Mutations in a minibinder against YtrA

The target was the HTH-type transcriptional repressor YtrA from Planctomycetota, possibly a single domain of it.

Target sequence: MLFTIDPSNGVAIYLQIVRQIKFAIAERTLRPGQLLPSVRALSQQMTVNPNTVTRALQDLQAEGIVETLRGKGMVVCDGATATCRVQRKEIIADRIAGVLTEALSAGLSEKEVQQIVSRKLKALEGKVDVISSPAPD

Starting binder sequence: NSEGEYSEEEMKEFRRKYIKALGALEKLYDEAKEEGNKKRMELLEKILSVVASPKFIKNKGKEYARRGIPLEEAIERAKKMISRLKKIAEKV

Here is the predicted structure of the unmutated complex.
Amino acid sequence: MLFTIDPSNGVAIYLQIVRQIKFAIAERTLRPGQLLPSVRALSQQMTVNPNTVTRALQDLQAEGIVETLRGKGMVVCDGATATCRVQRKEIIADRIAGVLTEALSAGLSEKEVQQIVSRKLKALEGKVDVISSPAPD
Amino acid sequence: NSEGEYSEEEMKEFRRKYIKALGALEKLYDEAKEEGNKKRMELLEKILSVVASPKFIKNKGKEYARRGIPLEEAIERAKKMISRLKKIAEKV
């Protein structure tokens, strides 16, 4: 599991941690019943303060995504995959809305924005072939 | 106020138990994927897009609280709703 934190993208570090863990759960990289890496391991992997990691894990616990397993750390809750998949769509939609707002504020027309999005999606066609439904292997 | 509303701790417990119950729908989806049952997968995706939404879960808890339903009973009603949805999907 590879974590990437961008301190300059305008998103709080702890929220980036929360989102990346949710995406890992939605993708089944972290499965229900699986232990998360420790606070120390996450802090080292992400190069962030352990207190920031702890806050992120507390938020996930409060949302019912993870729970404490007596003296062993935190585990992914049953049902977390479904709710993280719904949240993934919402998170991505919010990021797209932010980019669209920036583009329109910069003076791009709706038509120009649509053309850019269409070209970028077409350029990505076949390069992001991660299918959650049946895929030929 | 506590009358007609669950406390923050009660709402967290409702959400936790509700999300755990969704595991049954997730398992059925995984089984449908292994079997290649595309119609069941599509139905479950539609169901989960609604009932696994954090907003829907919160609103469901608020509805039960507004009706004066005790937390334990609200959890049982949510589990029954999920069980009925599972049975519907199993017929496809």
């Amino acid at each position: 599991m590879l974590f990437t934190i961008d301190p300059s993208n305008g998103v709080a570090i702890y929220l980036q941690i929360v989102r990346q863990i949710k995406f890992a759960i939605a993708e089944r990289t972290l499965r229900p019943g699986q232990l998360l890496p420790s606070v120390r391991a996450l802090s080292q992997q992400m190069t962030v303060n352990p207190n920031t990691v702890t806050r992120a894990l507390q938020d996930l616990q409060a949302e019912g995504i993870v729970e404490t397993l007596r003296g062993k750390g935190m585990v992914v809750c049953d049902g977390a995959t479904a709710t993280c998949r719904v949240q993934r769509k919402e998170i991505i939609a919010d990021r797209i809305a932010g980019v669209l707002t920036e583009a329109l504020s910069a003076g791009l027309s709706e038509k120009e924005v649509q053309q850019i999005v269409s070209r970028k999606l077409k350029a990505l066609e076949g390069k992001v072939d991660v299918i959650s439904s049946p895929a030929p292997d | 106020n506590s009358e007609g509303e669950y406390s923050e701790e009660e709402m967290k417990e409702f959400r936790r138990k509700y999300i755990k119950a969704l595991g049954a729908l997730e398992k059925l989806y995984d089984e449908a994927k292994e079997e290649g049952n595309k119609k069941r997968m599509e139905l479950l995706e539609k169901i989960l897009s609604v009932v696994a939404s954090p907003k829907f879960i919160k609103n469901k808890g608020k509805e039960y609280a507004r009706r004066g339903i005790p937390l334990e009973e609200a959890i049982e009603r949510a589990k029954k709703m999920i069980s009925r949805l599972k049975k519907i999907a199993e017929k496809v």

Nothing was tested at the bench, so all structures and effects on binding here are a model's predictions.

1. The mutation p.Ala52Glu scored far below the starting design, which was the first baseline. Ala52, in the binder's second helix, had rested against target Ala82 and made a backbone hydrogen bond to target Thr83. With glutamate, the model could not place the binder reliably. Such a close approach probably left little room for a long side chain, particularly one whose charge needs water.

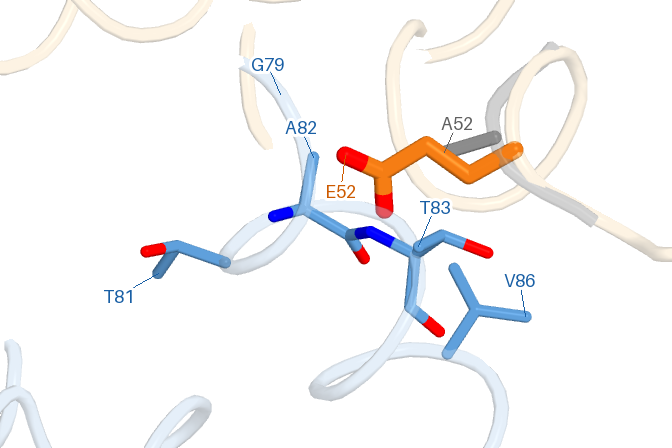
The p.Ala52Glu variant laid onto the earlier pose near target Ala82, Thr83 and Val86, with the old side chain gray, the new one orange and target residues blue. The close-ups each come from a single predicted structure, whose polar contacts are dashed; a bond that most other predictions lack is treated as absent in the text.

2. With p.Ser53Pro, computed binding went down sharply. Binder Ser53, in the loop between the second and third helices, had only grazed target Val86 and Glu90, yet the variant had no dependable docking position. Proline restricts the backbone and removes its amide hydrogen, so it may have distorted the turn between the binder's contact residues Ala52 and Pro54.

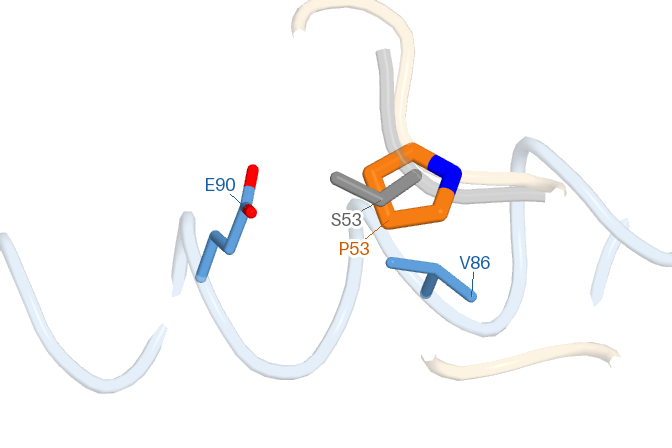
The site of p.Ser53Pro, with target Val86 and Glu90.

3. The predicted effect of p.Ile19Leu was strongly negative. From the binder's first helix, Ile19 had packed against target Gly64, Gly79 and Thr83, whereas leucine left the arrangement of the complex uncertain. The two side chains are about equal in size and hydrophobicity but branch at different carbons. This suggested that the shape of isoleucine mattered against a surface where glycines leave the backbone exposed.

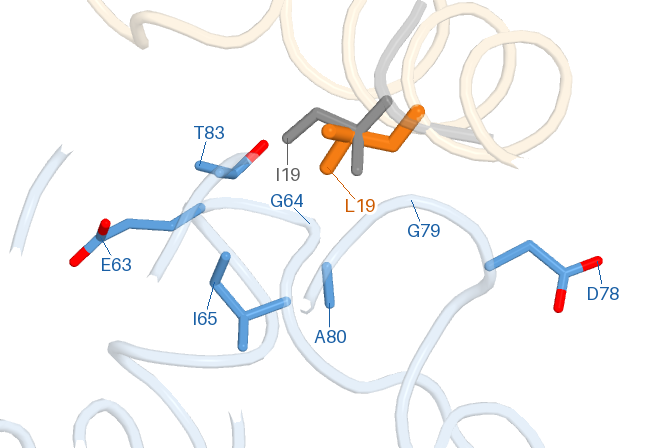
A close-up of p.Ile19Leu among target residues including Gly64, Gly79 and Thr83.

4. The p.Arg15Met variant came out behind in the prediction. Arg15, also in the binder's first helix, had hydrogen-bonded to the backbone of target Ala62 and lain against target Glu63. No trustworthy binding mode emerged with methionine. It is long and flexible like arginine, but has neither the positive charge nor the hydrogen-bond donors that suit a backbone carbonyl beside an acidic residue.

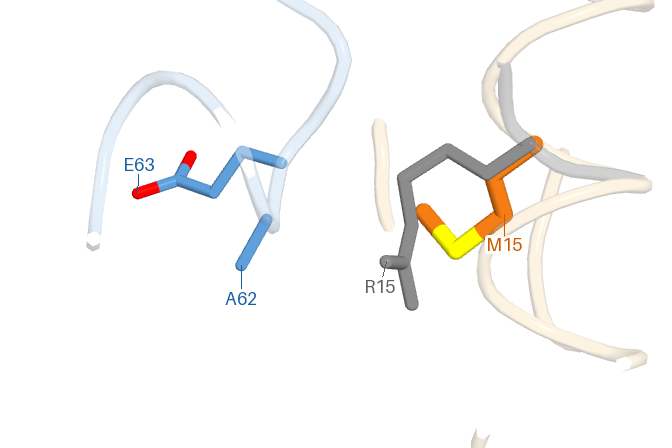
The p.Arg15Met variant superposed on the earlier pose, beside target Ala62 and Glu63.

5. By the model, p.Ser2Pro was much more likely to bind, and it became the baseline. Position 2 lay in the binder's N-terminal loop, where neither serine nor proline kept a steady contact with the target. The contacts therefore did not explain the gain. Proline may have limited the conformations of the tail, but that was only a guess.

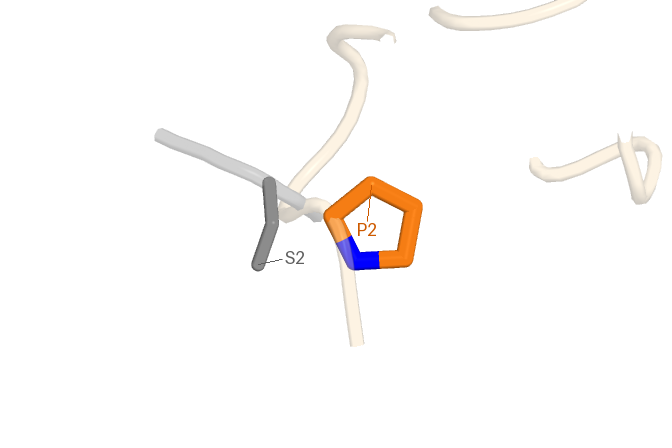
The site of p.Ser2Pro, with no target residue close enough to draw.

6. Introducing p.Pro54Val put the design far behind the new baseline in the prediction. Pro54, at the start of the binder's third helix, had packed against target Gln87, and with valine the model lost confidence in where the binder sat. Proline often fits well in the first turn of a helix. Valine kept the nonpolar character, so the loss probably reflected the shape of the ring or its hold on the backbone.

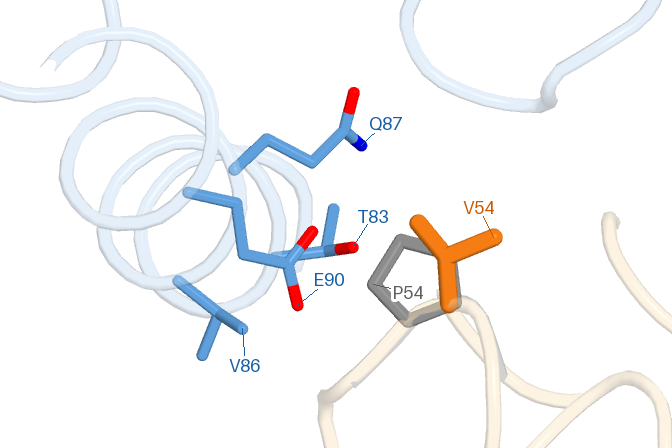
The p.Pro54Val variant laid onto the earlier pose, near target Thr83, Val86, Gln87 and Glu90.

7. For p.Arg15Trp, computed binding fell a long way. Where arginine had bonded to the backbone of target Ala62 and packed on Glu63, tryptophan merely brushed Glu63. Binder Lys12 came to rest on Ala62, but the baseline's salt bridge from binder Lys20 to target Glu67 disappeared. The rigid, uncharged indole apparently could not stand in for arginine, and may have shifted the first helix.

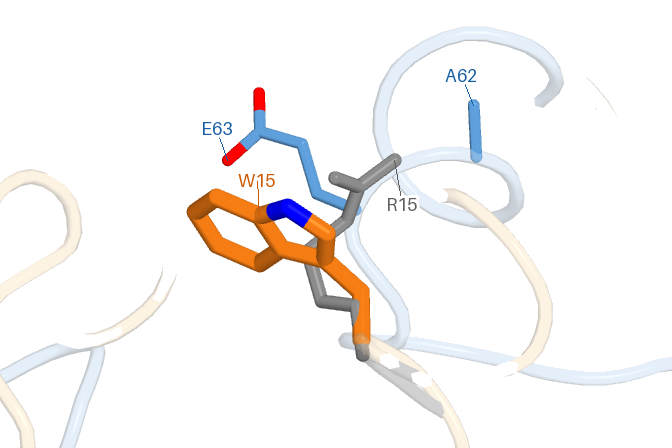
A close-up of p.Arg15Trp with target Ala62 and Glu63.

8. The mutation p.Glu45Ala had a large negative predicted effect. Glu45, in the binder's second helix, had held no lasting contact with the target, and still the alanine variant could not be docked with confidence. No lost contact accounted for this. The glutamate may have contributed through the binder's own structure or the charge on its surface.

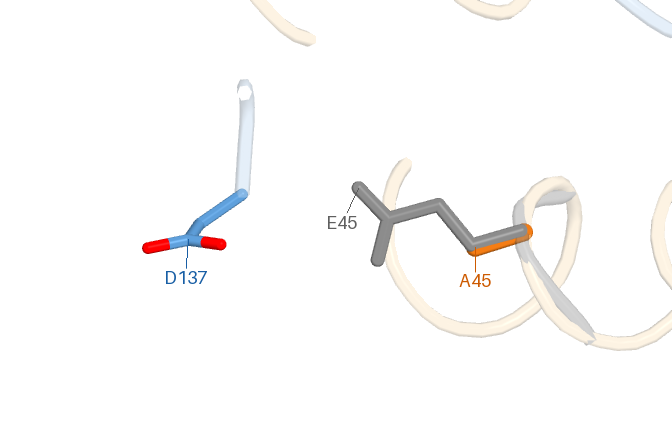
The p.Glu45Ala variant superposed on the earlier pose, with target Asp137.

9. The p.Gly23Tyr variant scored below the baseline. Gly23, in the binder's first helix, had made only glancing contact with target Asp78 and Gly79, while tyrosine packed against both and reached target Pro32 as well. The extra packing brought no predicted benefit. Possibly the ring crowded a place where the helix passed close to the target's loop, or screened Asp78 from water.

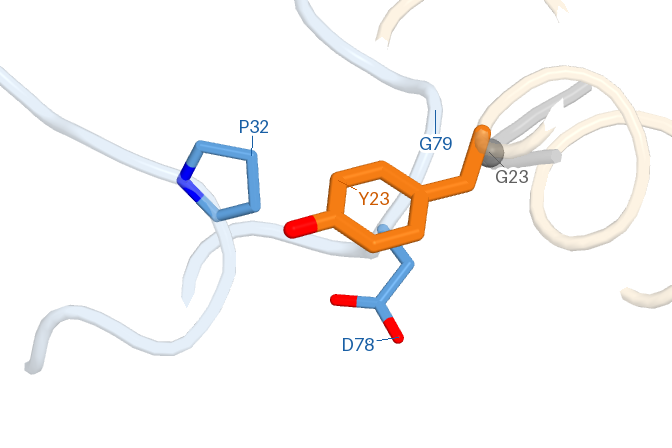
The site of p.Gly23Tyr, with target Pro32, Asp78 and Gly79.

10. Computed binding went up with p.Leu48Met, and this variant, which also carried Pro2, became the baseline. From the binder's second helix, methionine packed on target Ala82 just as leucine had. Elsewhere, binder Glu26 gained a salt bridge to target Arg28. The unbranched, more flexible side chain may have settled more comfortably over the small alanine and allowed that pair to meet.

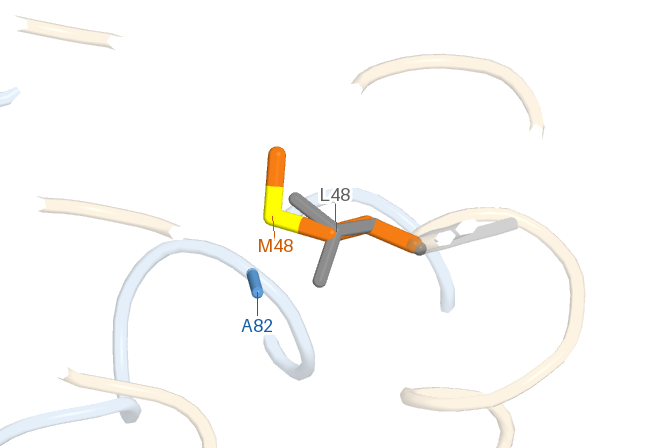
A close-up of p.Leu48Met with target Ala82.

11. The model rated p.Glu45Leu less likely to bind than this baseline. Unlike the glutamate, which had no steady partner, leucine lightly touched Ala135 near the target's C terminus. However, binder Glu26 lost its salt bridge to target Arg28 and its hydrogen bond to the backbone of target Gly79. Both a small and a large nonpolar residue had now fared worse at position 45, suggesting an indirect role for a charged or polar side chain.

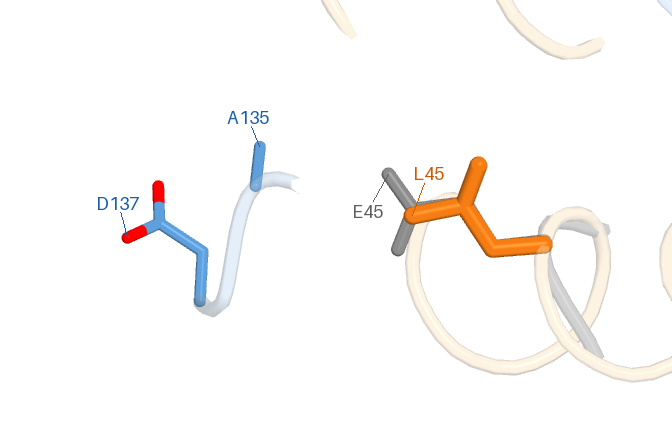
The site of p.Glu45Leu, with target Ala135 and Asp137.

12. The mutation p.Asn1Ser left computed binding essentially unchanged, and the baseline was kept. Neither residue engaged the target consistently from the tip of the binder's N-terminal loop. Exchanging one small polar side chain for another at a free end would be expected to matter little.

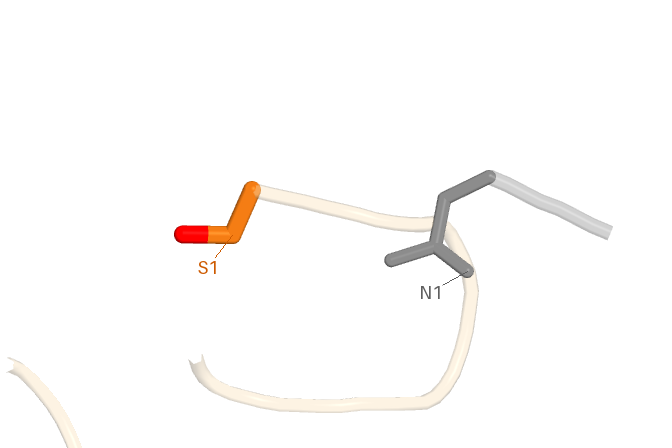
The site of p.Asn1Ser, with the old binder laid onto the new pose and no target residue near enough to draw.

13. With p.Ala52Gly, the predicted effect was negative. The backbone hydrogen bond to target Thr83 survived, but the packing that alanine had made against Ala82 and Thr83 went with its methyl group. Glycine also tends to destabilize a helix. Taken with the glutamate variant, this pointed to a site that suited a side chain of about one methyl group.

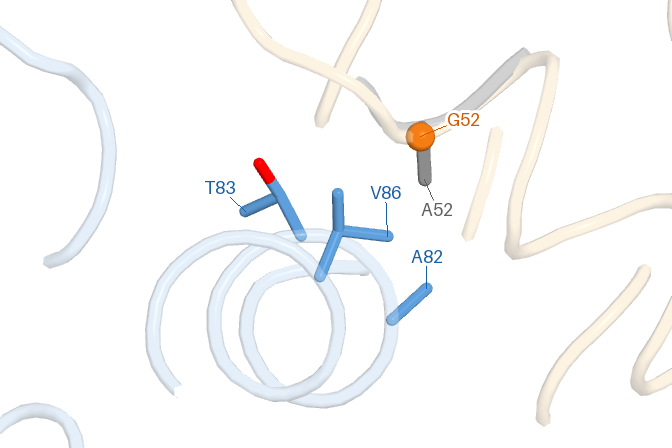
A close-up of p.Ala52Gly with target Ala82, Thr83 and Val86.

14. The p.Glu3Pro variant scored about level with the baseline and was not carried forward. Position 3, in the binder's N-terminal loop, had no persistent target contact before or after. The predicted gain from proline at position 2 was thus not repeated by adding another next door.

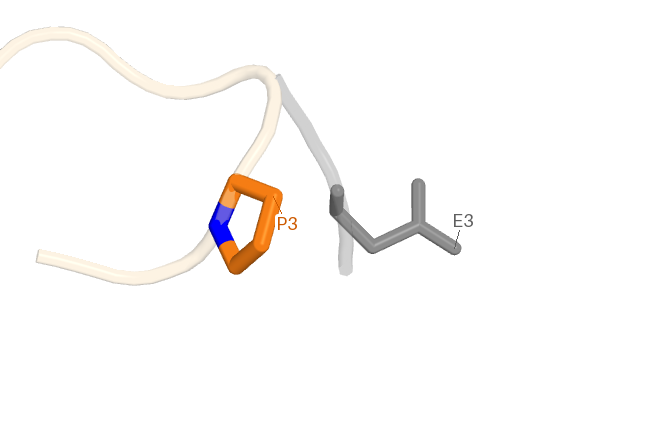
The site of p.Glu3Pro, with the old binder superposed on the new pose and no target residue close enough to show.

15. The prediction hardly moved for p.Glu13Ile, so the baseline stood. Although position 13 belonged to the binder's first helix, which supplied much of the interface, neither glutamate nor isoleucine held a contact with the target. The added hydrophobic surface presumably had nothing on the target to pack against.

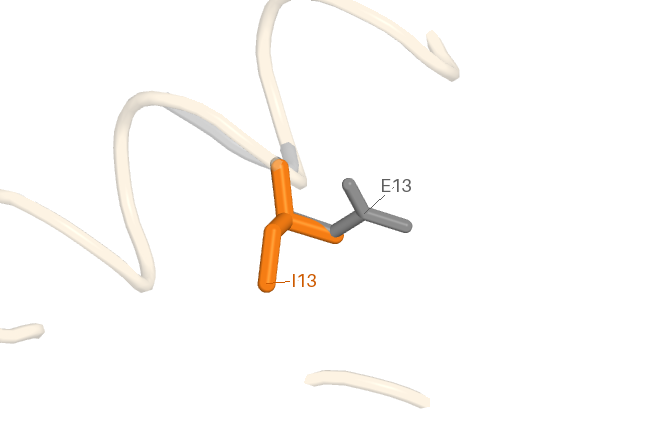
The site of p.Glu13Ile, with no target residue within drawing range.

16. The mutation p.Arg15His came out far behind in the prediction. Histidine still packed on target Glu63, but it hydrogen-bonded to that residue's backbone instead of the backbone of Ala62. Binder Arg16 gained packing on target Gly64, while the salt bridge between binder Glu26 and target Arg28 was lost. Since methionine, tryptophan and histidine all fell short, the site probably favored arginine's combination of reach, positive charge and hydrogen-bond donors.

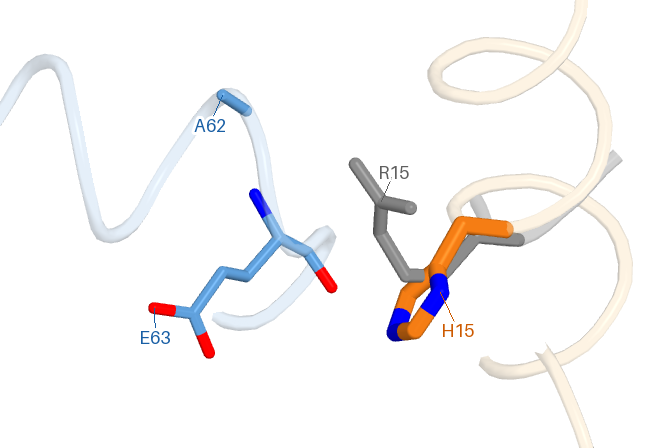
A close-up of p.Arg15His beside target Ala62 and Glu63.

The best design overall was the variant from trial 10, carrying p.Ser2Pro and p.Leu48Met. It scored far above the starting design, and its interface was predicted with confidence.

Final binder sequence: NPEGEYSEEEMKEFRRKYIKALGALEKLYDEAKEEGNKKRMELLEKIMSVVASPKFIKNKGKEYARRGIPLEEAIERAKKMISRLKKIAEKV

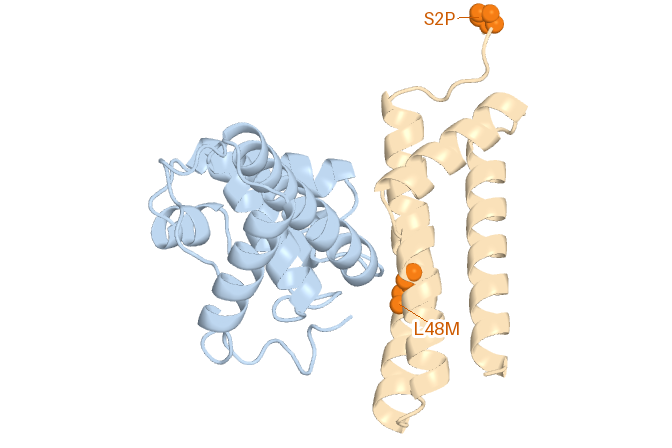
The whole final complex, with the target pale blue, the binder pale orange and the side chains changed from the start, Pro2 and Met48, as orange spheres.

Against this target, the predictions favored closely fitted nonpolar side chains over the stretch from target Gly79 to Gln87. On the binder, that meant isoleucine at 19 against Gly64, Gly79 and Thr83, methionine at 48 on Ala82, alanine at 52 against Ala82 and Thr83, and proline at 54 on Gln87.

Charged residues completed the modelled interface. Arginine was preferred at binder position 15, where it reached the backbone of target Ala62. Binder Glu26 hydrogen-bonded to the backbone of target Gly79, Thr81 and Ala82 and, like binder Asp30, formed a salt bridge with target Arg28, while binder Lys20 paired with target Glu67. Positions 20, 26 and 30 were never mutated, so the case for them rested on the modelled contacts alone.

Outside the main contacts, the predictions favored proline at binder position 2 and glutamate at 45, for reasons that remained unclear, and were indifferent to the changes tried at 1, 3 and 13. They argued against a bulky ring at 23, proline at 53, glutamate or glycine at 52, and replacing Arg15, Ile19 or Pro54, even with a residue as similar as leucine is to isoleucine.